The target is the methyl-accepting chemotaxis protein (methyl-accepting chemotaxis protein-2, aspartate sensor receptor) from Brevibacillus centrosporus.

Target sequence: MKNDMDELFSQIGAMLHAGSQMEQVTKTGYQHIDDLNALITRFATTYTGLDQRMTGLRDQSNSIGRAVMLIQSIAKQTKLLAMNAAIEAARAGASGRGFAVVADEVTKLATESEQATIEITKMMEGVQKETLQVTEERAKRGNSSSKA

Starting minibinder sequence: MSKFSKRKLTLEQQLIKKFLEARAARIAKKGGGKRGAIDFLESLAAQLEKNGNDPDTKEVVEIIEDLIEELES

Predicted structure:
Amino acid sequence: MKNDMDELFSQIGAMLHAGSQMEQVTKTGYQHIDDLNALITRFATTYTGLDQRMTGLRDQSNSIGRAVMLIQSIAKQTKLLAMNAAIEAARAGASGRGFAVVADEVTKLATESEQATIEITKMMEGVQKETLQVTEERAKRGNSSSKA
Amino acid sequence: MSKFSKRKLTLEQQLIKKFLEARAARIAKKGGGKRGAIDFLESLAAQLEKNGNDPDTKEVVEIIEDLIEELES
Repeated sequence: MKNDMDELFSQIGAMLHAGSQMEQVTKTGYQHIDDLNALITRFATTYTGLDQRMTGLRDQSNSIGRAVMLIQSIAKQTKLLAMNAAIEAARAGASGRGFAVVADEVTKLATESEQATIEITKMMEGVQKETLQVTEERAKRGNSSSKA
Repeated sequence: MSKFSKRKLTLEQQLIKKFLEARAARIAKKGGGKRGAIDFLESLAAQLEKNGNDPDTKEVVEIIEDLIEELES
């Protein structure tokens, strides 16, 4: 007879080989999951570091914005000083305050400063917007990673 | 801390100081001399104190006073 036992042994062998292959695929799969978990941990650490740097950048940007506002106030007061200095110099003859001699230059300084603060304010608004966008993207990706 | 001590300045304070230094130097160069620069800074401090006593104004006045001392040294 064709050996029914030979066919059974052949089928059993194929099943054992398939089982061994399934075991190896499963083992490799667990290895990939471990690798993914390690990668997720590294991303979480990197995003935490980025968040700290972006917070620092935002704080510096706010400080520059406050300084620019104060400089604008100084420029406005400088215009007043130039006007008063010119009036005082005219009334006192030539012995007014030391900077009254350059009152026109002081006015130019004030005007230039006001124009410069307007331009810097626009630049800082752009920096703050980009900083916020990066911070929001970091938060979205960091949260997704930690929830996985 | 006294205004005579070396203290670390915040970014805001550094920017204000550099701005005021540049303006005082320009006045000195354009014919006001060192005296004109000092008079400008003194007049600006007095104007700021007259118009306000808030913490931001006090901060700027302190920076001005430090600059005047640097120019007089």

All structures and binding effects described here are computed estimates that would need confirming by experiment.

With R26I/F40Q, the first trial, the binder was predicted to bind the target far less tightly and could not be placed on it reliably. In the binder's first helix, R26 had formed salt bridges with target E105 and E112 and lain against L109. In its second helix, F40 had rested on target T78 and F99. The pair removed a complementary charge and made a hydrophobic contact polar, and either could have done the damage.

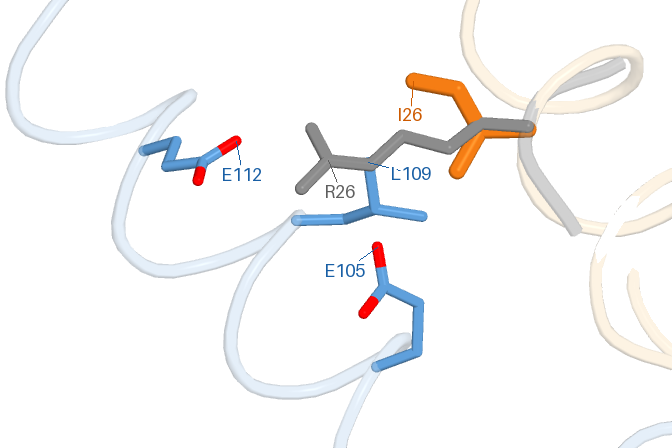
R26I overlaid on the earlier pose near target E105, L109 and E112, with the old side chain gray, the new one orange and target residues blue. Throughout, dashed lines are the polar contacts of just the one model drawn; the description keeps to bonds found in a majority of the models.

The next change was S43V, and the modelled hold on the target became looser. In the second helix, serine had touched target L81 and F99 and hydrogen-bonded to R97 in a target loop. Valine kept only the L81 contact, so the small hydroxyl-bearing side chain probably mattered. Binder R26 also came close to the like charge of target K108.

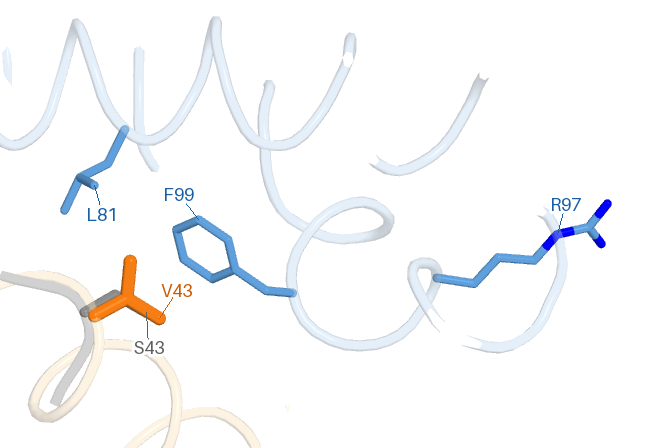
S43V with target L81, R97 and F99.

Predicted affinity worsened sharply with I16M, leaving no dependable model of the complex. In the first helix, I16 had sat against target A67 and L70. Methionine is also hydrophobic, but it is longer and more flexible, which suggests that this patch needed a compact shape as well.

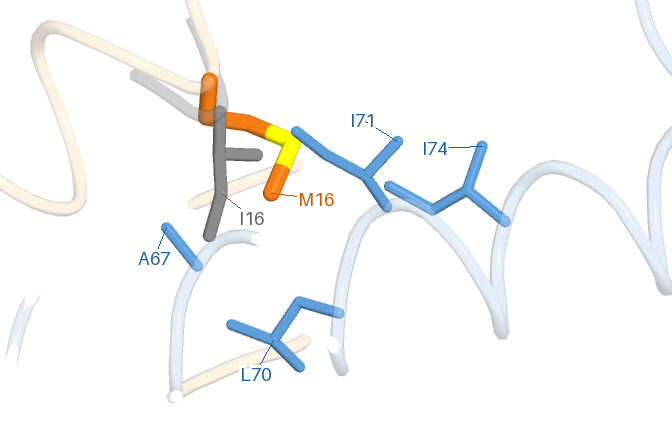
I16M with target A67, L70, I71 and I74.

Carrying K30R/Q47I, the binder formed a far weaker predicted interaction than the parent sequence, still the starting design, and its position became uncertain. Binder K30 had lain against target E105, while Q47 in the second helix had hydrogen-bonded to target Q77 and touched L81. Arginine preserves the charge whereas isoleucine cannot make that bond, so Q47I was the likelier culprit, though neither was tried alone.

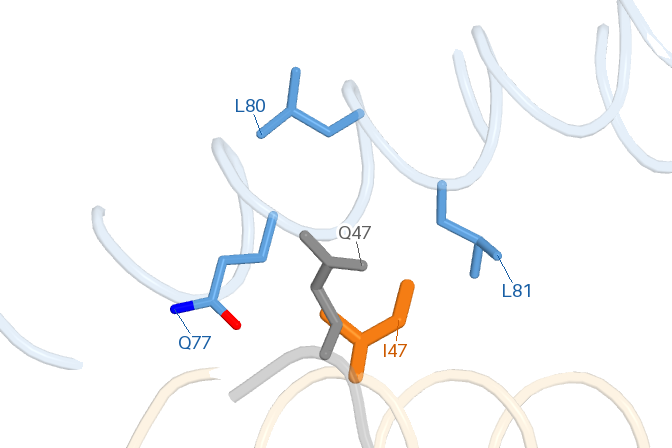
Q47I with target Q77, L80 and L81.

In the modelled complex, the G36A variant bound about as favorably as the parent sequence. Glycine in the second helix had only grazed target G98 and F99, and alanine did the same. Binder R26 again approached target K108. The added methyl group brought no evident benefit and was not kept.

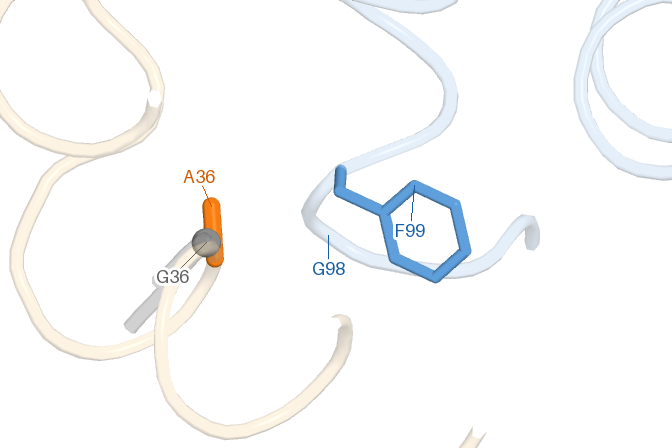
G36A with target G98 and F99.

With L44H, predicted binding was far weaker, and no trustworthy bound arrangement emerged. Binder L44, in the second helix, had made a leucine-to-leucine contact with target L81. A flat, polar imidazole needs hydrogen-bonding partners when buried, and it probably suited that nonpolar surface poorly.

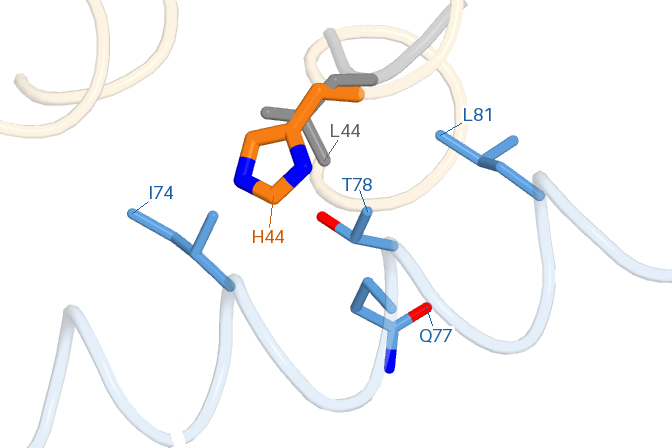
L44H overlaid on the earlier pose near target I74, Q77, T78 and L81.

The following trial combined G36P/F40L, and the computed grip was much looser, with the binder's placement unresolved. Binder G36 had been marginal to the interface, but proline there could have disturbed the second helix. Leucine at 40 offered less surface than the ring that had covered target T78 and F99. Both variants that replaced F40 fared badly, although each carried another substitution.

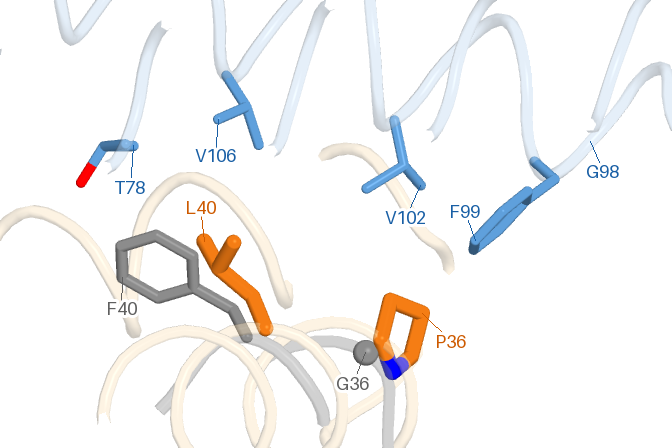
G36P/F40L with target T78, G98, F99, V102 and V106.

For D39P, estimated affinity fell steeply and the complex could not be modelled with confidence. Binder D39 had hydrogen-bonded to the backbone of target G98. Proline cannot supply that side-chain bond, and it also lacks the amide hydrogen needed within a helix, so it may have cost both a contact and the local shape.

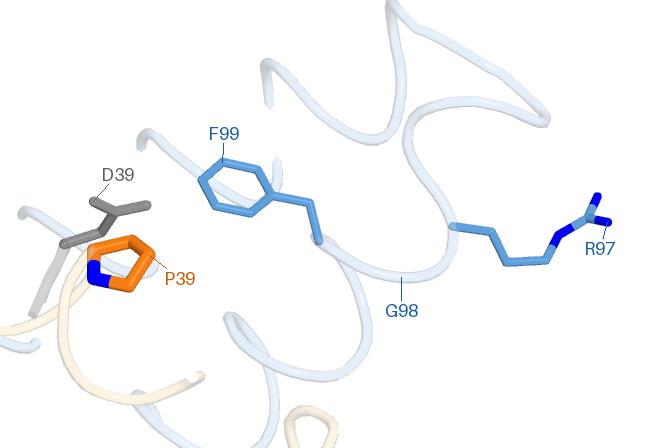
D39P with target R97, G98 and F99.

Carrying L15I, the binder made a stronger predicted interaction than the parent sequence. Leucine in the first helix had contacted target I64 and A67, and isoleucine met the same residues, so the contacts did not explain the gain. Moving the branch nearer the backbone may have given a snugger fit. This variant became the parent sequence.

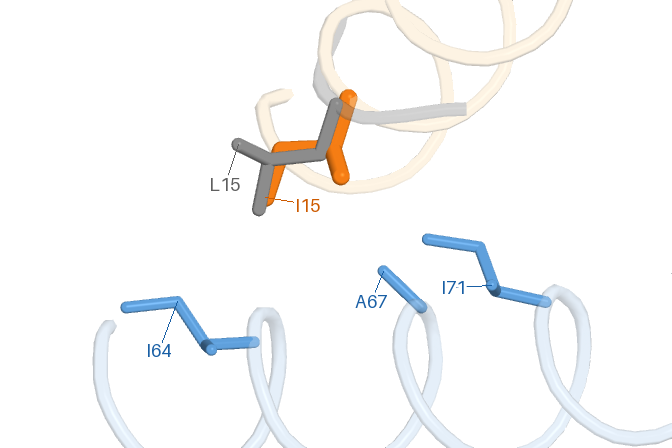
L15I with target I64, A67 and I71.

In the calculations, the Q47W variant bound far less favorably than the new parent sequence and found no convincing position on the target. Glutamine had hydrogen-bonded to target Q77 while lying along L81, and a rigid, bulky indole probably could not do both. This isolated substitution also supported the earlier suspicion about Q47I.

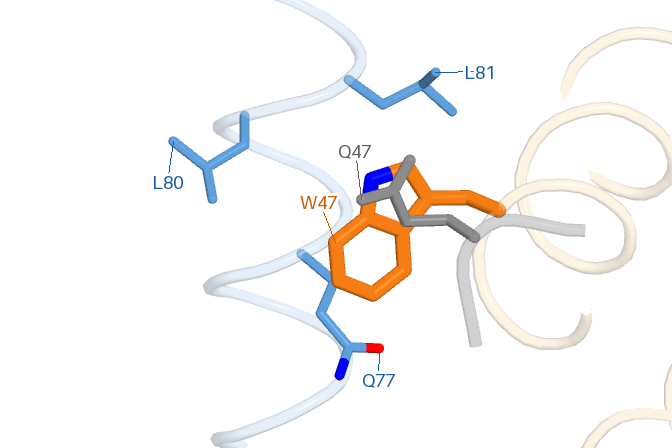
Q47W with target Q77, L80 and L81.

With F19L, the binder was expected to bind much less tightly, and its docking became unreliable. In the first helix, F19 had spanned target I71, I74 and S113, joining separate helical stretches of the target. Leucine kept the hydrophobic character but presumably lacked the reach and broad face of the ring.

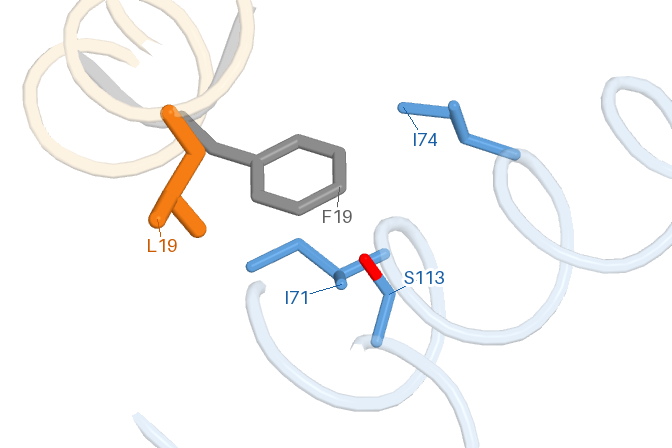
F19L overlaid on the earlier pose near target I71, I74 and S113.

Next came F19Y/G31A, and the modelled hold tightened. Tyrosine preserved the ring's contacts with target I71, I74 and S113, and added a hydrogen bond to S113. Farther along the first helix, alanine met target V102, which glycine had scarcely reached, and alanine also favors helical structure. Either could have helped, and both were carried into the parent sequence.

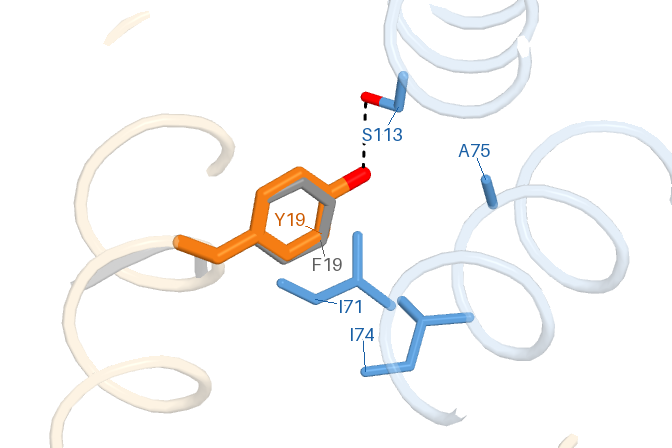
F19Y with target I71, I74, A75 and S113.

Predicted affinity improved with R23N. Arginine in the first helix had lain on target L109 and hydrogen-bonded to S113, whereas asparagine kept only the L109 contact. Elsewhere, binder R26 regained its salt bridge with target E112, which had lapsed along the way, K30 reached target V102, and D39 settled against target G98. The shorter, neutral side chain may have let its neighbors seat better, with binder Y19 already offering S113 a partner. R23N joined the parent sequence.

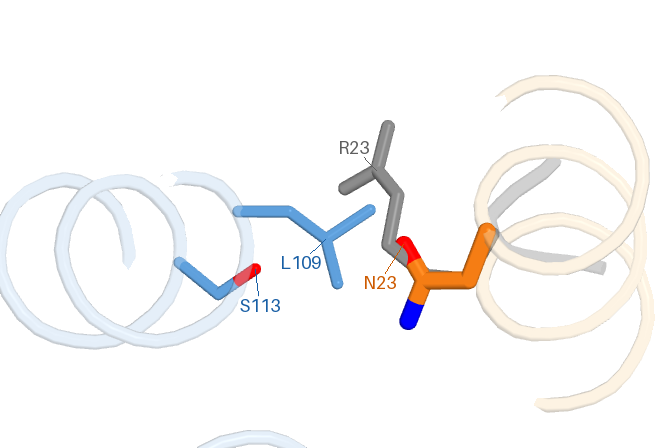
R23N with target L109 and S113.

Carrying I27W/D56T, the binder had a far weaker computed interaction than the parent sequence. The immediate partners stayed the same: target V106 for position 27, and target L70 for position 56 in the third helix. However, binder N23 lost target L109 and D39 lost both its bond and its contact with target G98, while F40 picked up target L81 and V106. The large tryptophan may have shifted the interface, but a contribution from D56T could not be excluded.

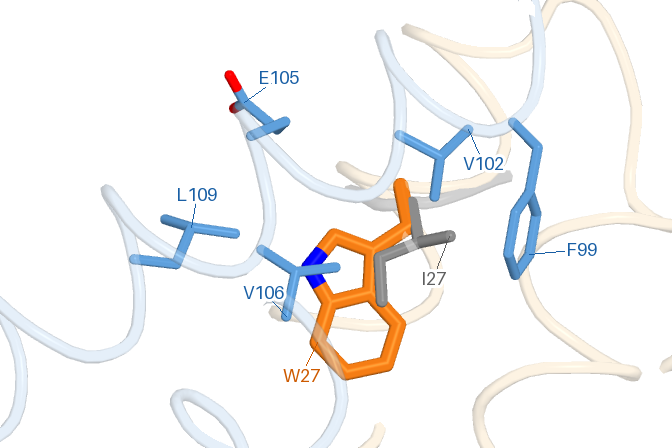
I27W with target F99, V102, E105, V106 and L109.

In the model, the A31L variant bound about as well as the parent sequence. Alanine's contact with target V102 was by now only glancing, and leucine made it more substantial, but binder D39 no longer rested against target G98. The gain and loss may have offset each other, and A31 was retained.

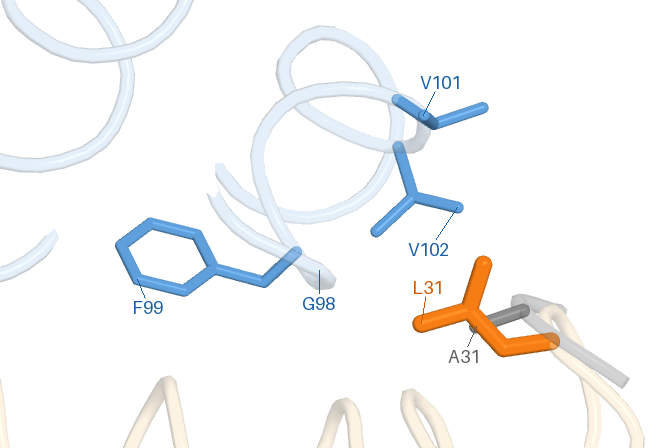
A31L with target G98, F99, V101 and V102.

With N51Q, the binder was predicted to bind roughly as tightly as before. Asparagine in the second helix had hydrogen-bonded to target Q77, while the longer glutamine simply leaned against it. That bond therefore seemed dispensable, at least with binder Q47 available to the same partner. The parent sequence kept N51.

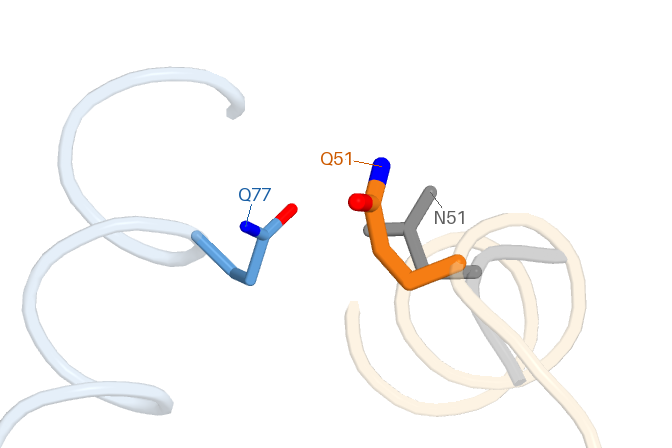
N51Q with target Q77.

Another trial paired I27T/D39G, and the predicted hold was much looser. Isoleucine had sat against target V106, but the smaller, more polar threonine only brushed V106 and L109. Glycine gave up the aspartate's bond to target G98 and made no lasting contact. Binder K30 also left target V102, and a new contact between binder L48 and target Q77 evidently did not compensate. The cost could not be divided between the substitutions.

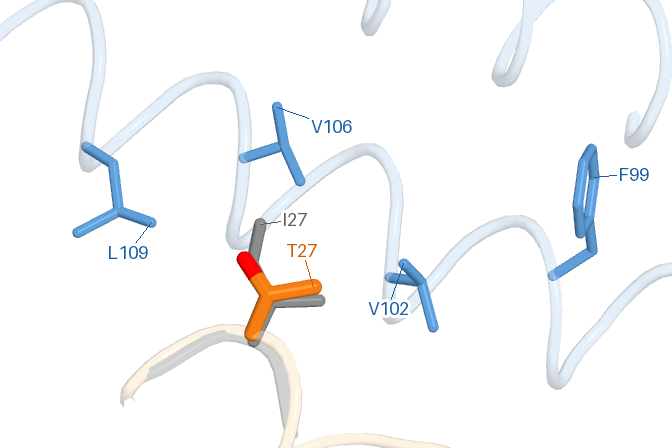
I27T with target F99, V102, V106 and L109.

With E12N/R26S, calculated affinity dropped heavily, and no reliable complex was obtained. Binder E12 had formed a salt bridge with target R66 and touched A67 and L70, while R26 had paired with target E105 and E112. Short, neutral residues removed the charge pairing at widely separated points of the first helix. That plausibly explained the loss, without showing which site mattered more.

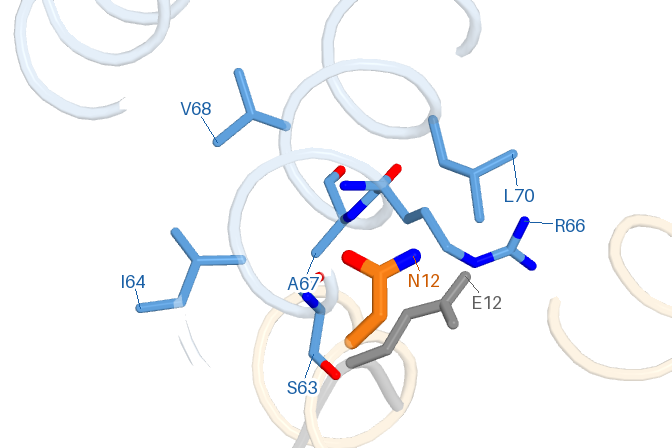
E12N overlaid on the earlier pose near target S63, I64, R66, A67, V68 and L70.

The best design overall carried L15I/F19Y/R23N/G31A. It was predicted to bind far better than the starting design, with a confidently modelled interface.

Final sequence: MSKFSKRKLTLEQQIIKKYLEANAARIAKKAGGKRGAIDFLESLAAQLEKNGNDPDTKEVVEIIEDLIEELES

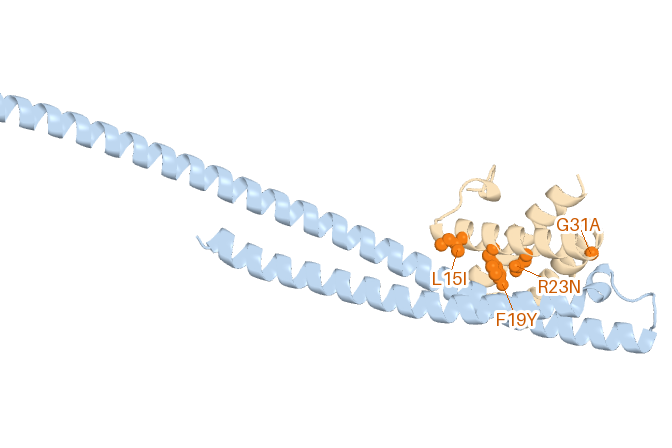
The whole final complex, with the target pale blue, the binder pale orange and side chains that differ from the start shown as orange spheres.

Taken together, the predictions favored a binder whose first helix laid closely fitted hydrophobic side chains along the target. That meant isoleucine at binder position 15 against target I64 and A67, isoleucine at 16 against L70, and an aromatic ring at 19 across I71 and I74, with tyrosine also able to bond to S113. Asparagine was preferred to arginine at binder position 23, beside target L109. The best design also kept binder I27 on target V106 and complementary charges at binder E12 and R26, facing target R66 and E105/E112 respectively, though these positions were only varied in paired substitutions.

In the second helix, the models favored binder L44 against target I74 and L81, and probably F40 against T78 and F99. Around these they favored polar side chains that could reach specific partners: binder D39 for the target G98 backbone, S43 for target R97 and Q47 for target Q77. Binder positions 31, 36 and 51 accepted leucine, alanine and glutamine, respectively, with little predicted effect. The computed results argued against proline in the second helix, a polar ring at 44, a longer chain at 16, a smaller aliphatic residue at 19, and trading the hydrogen bonds at 43 or 47 for hydrophobic bulk.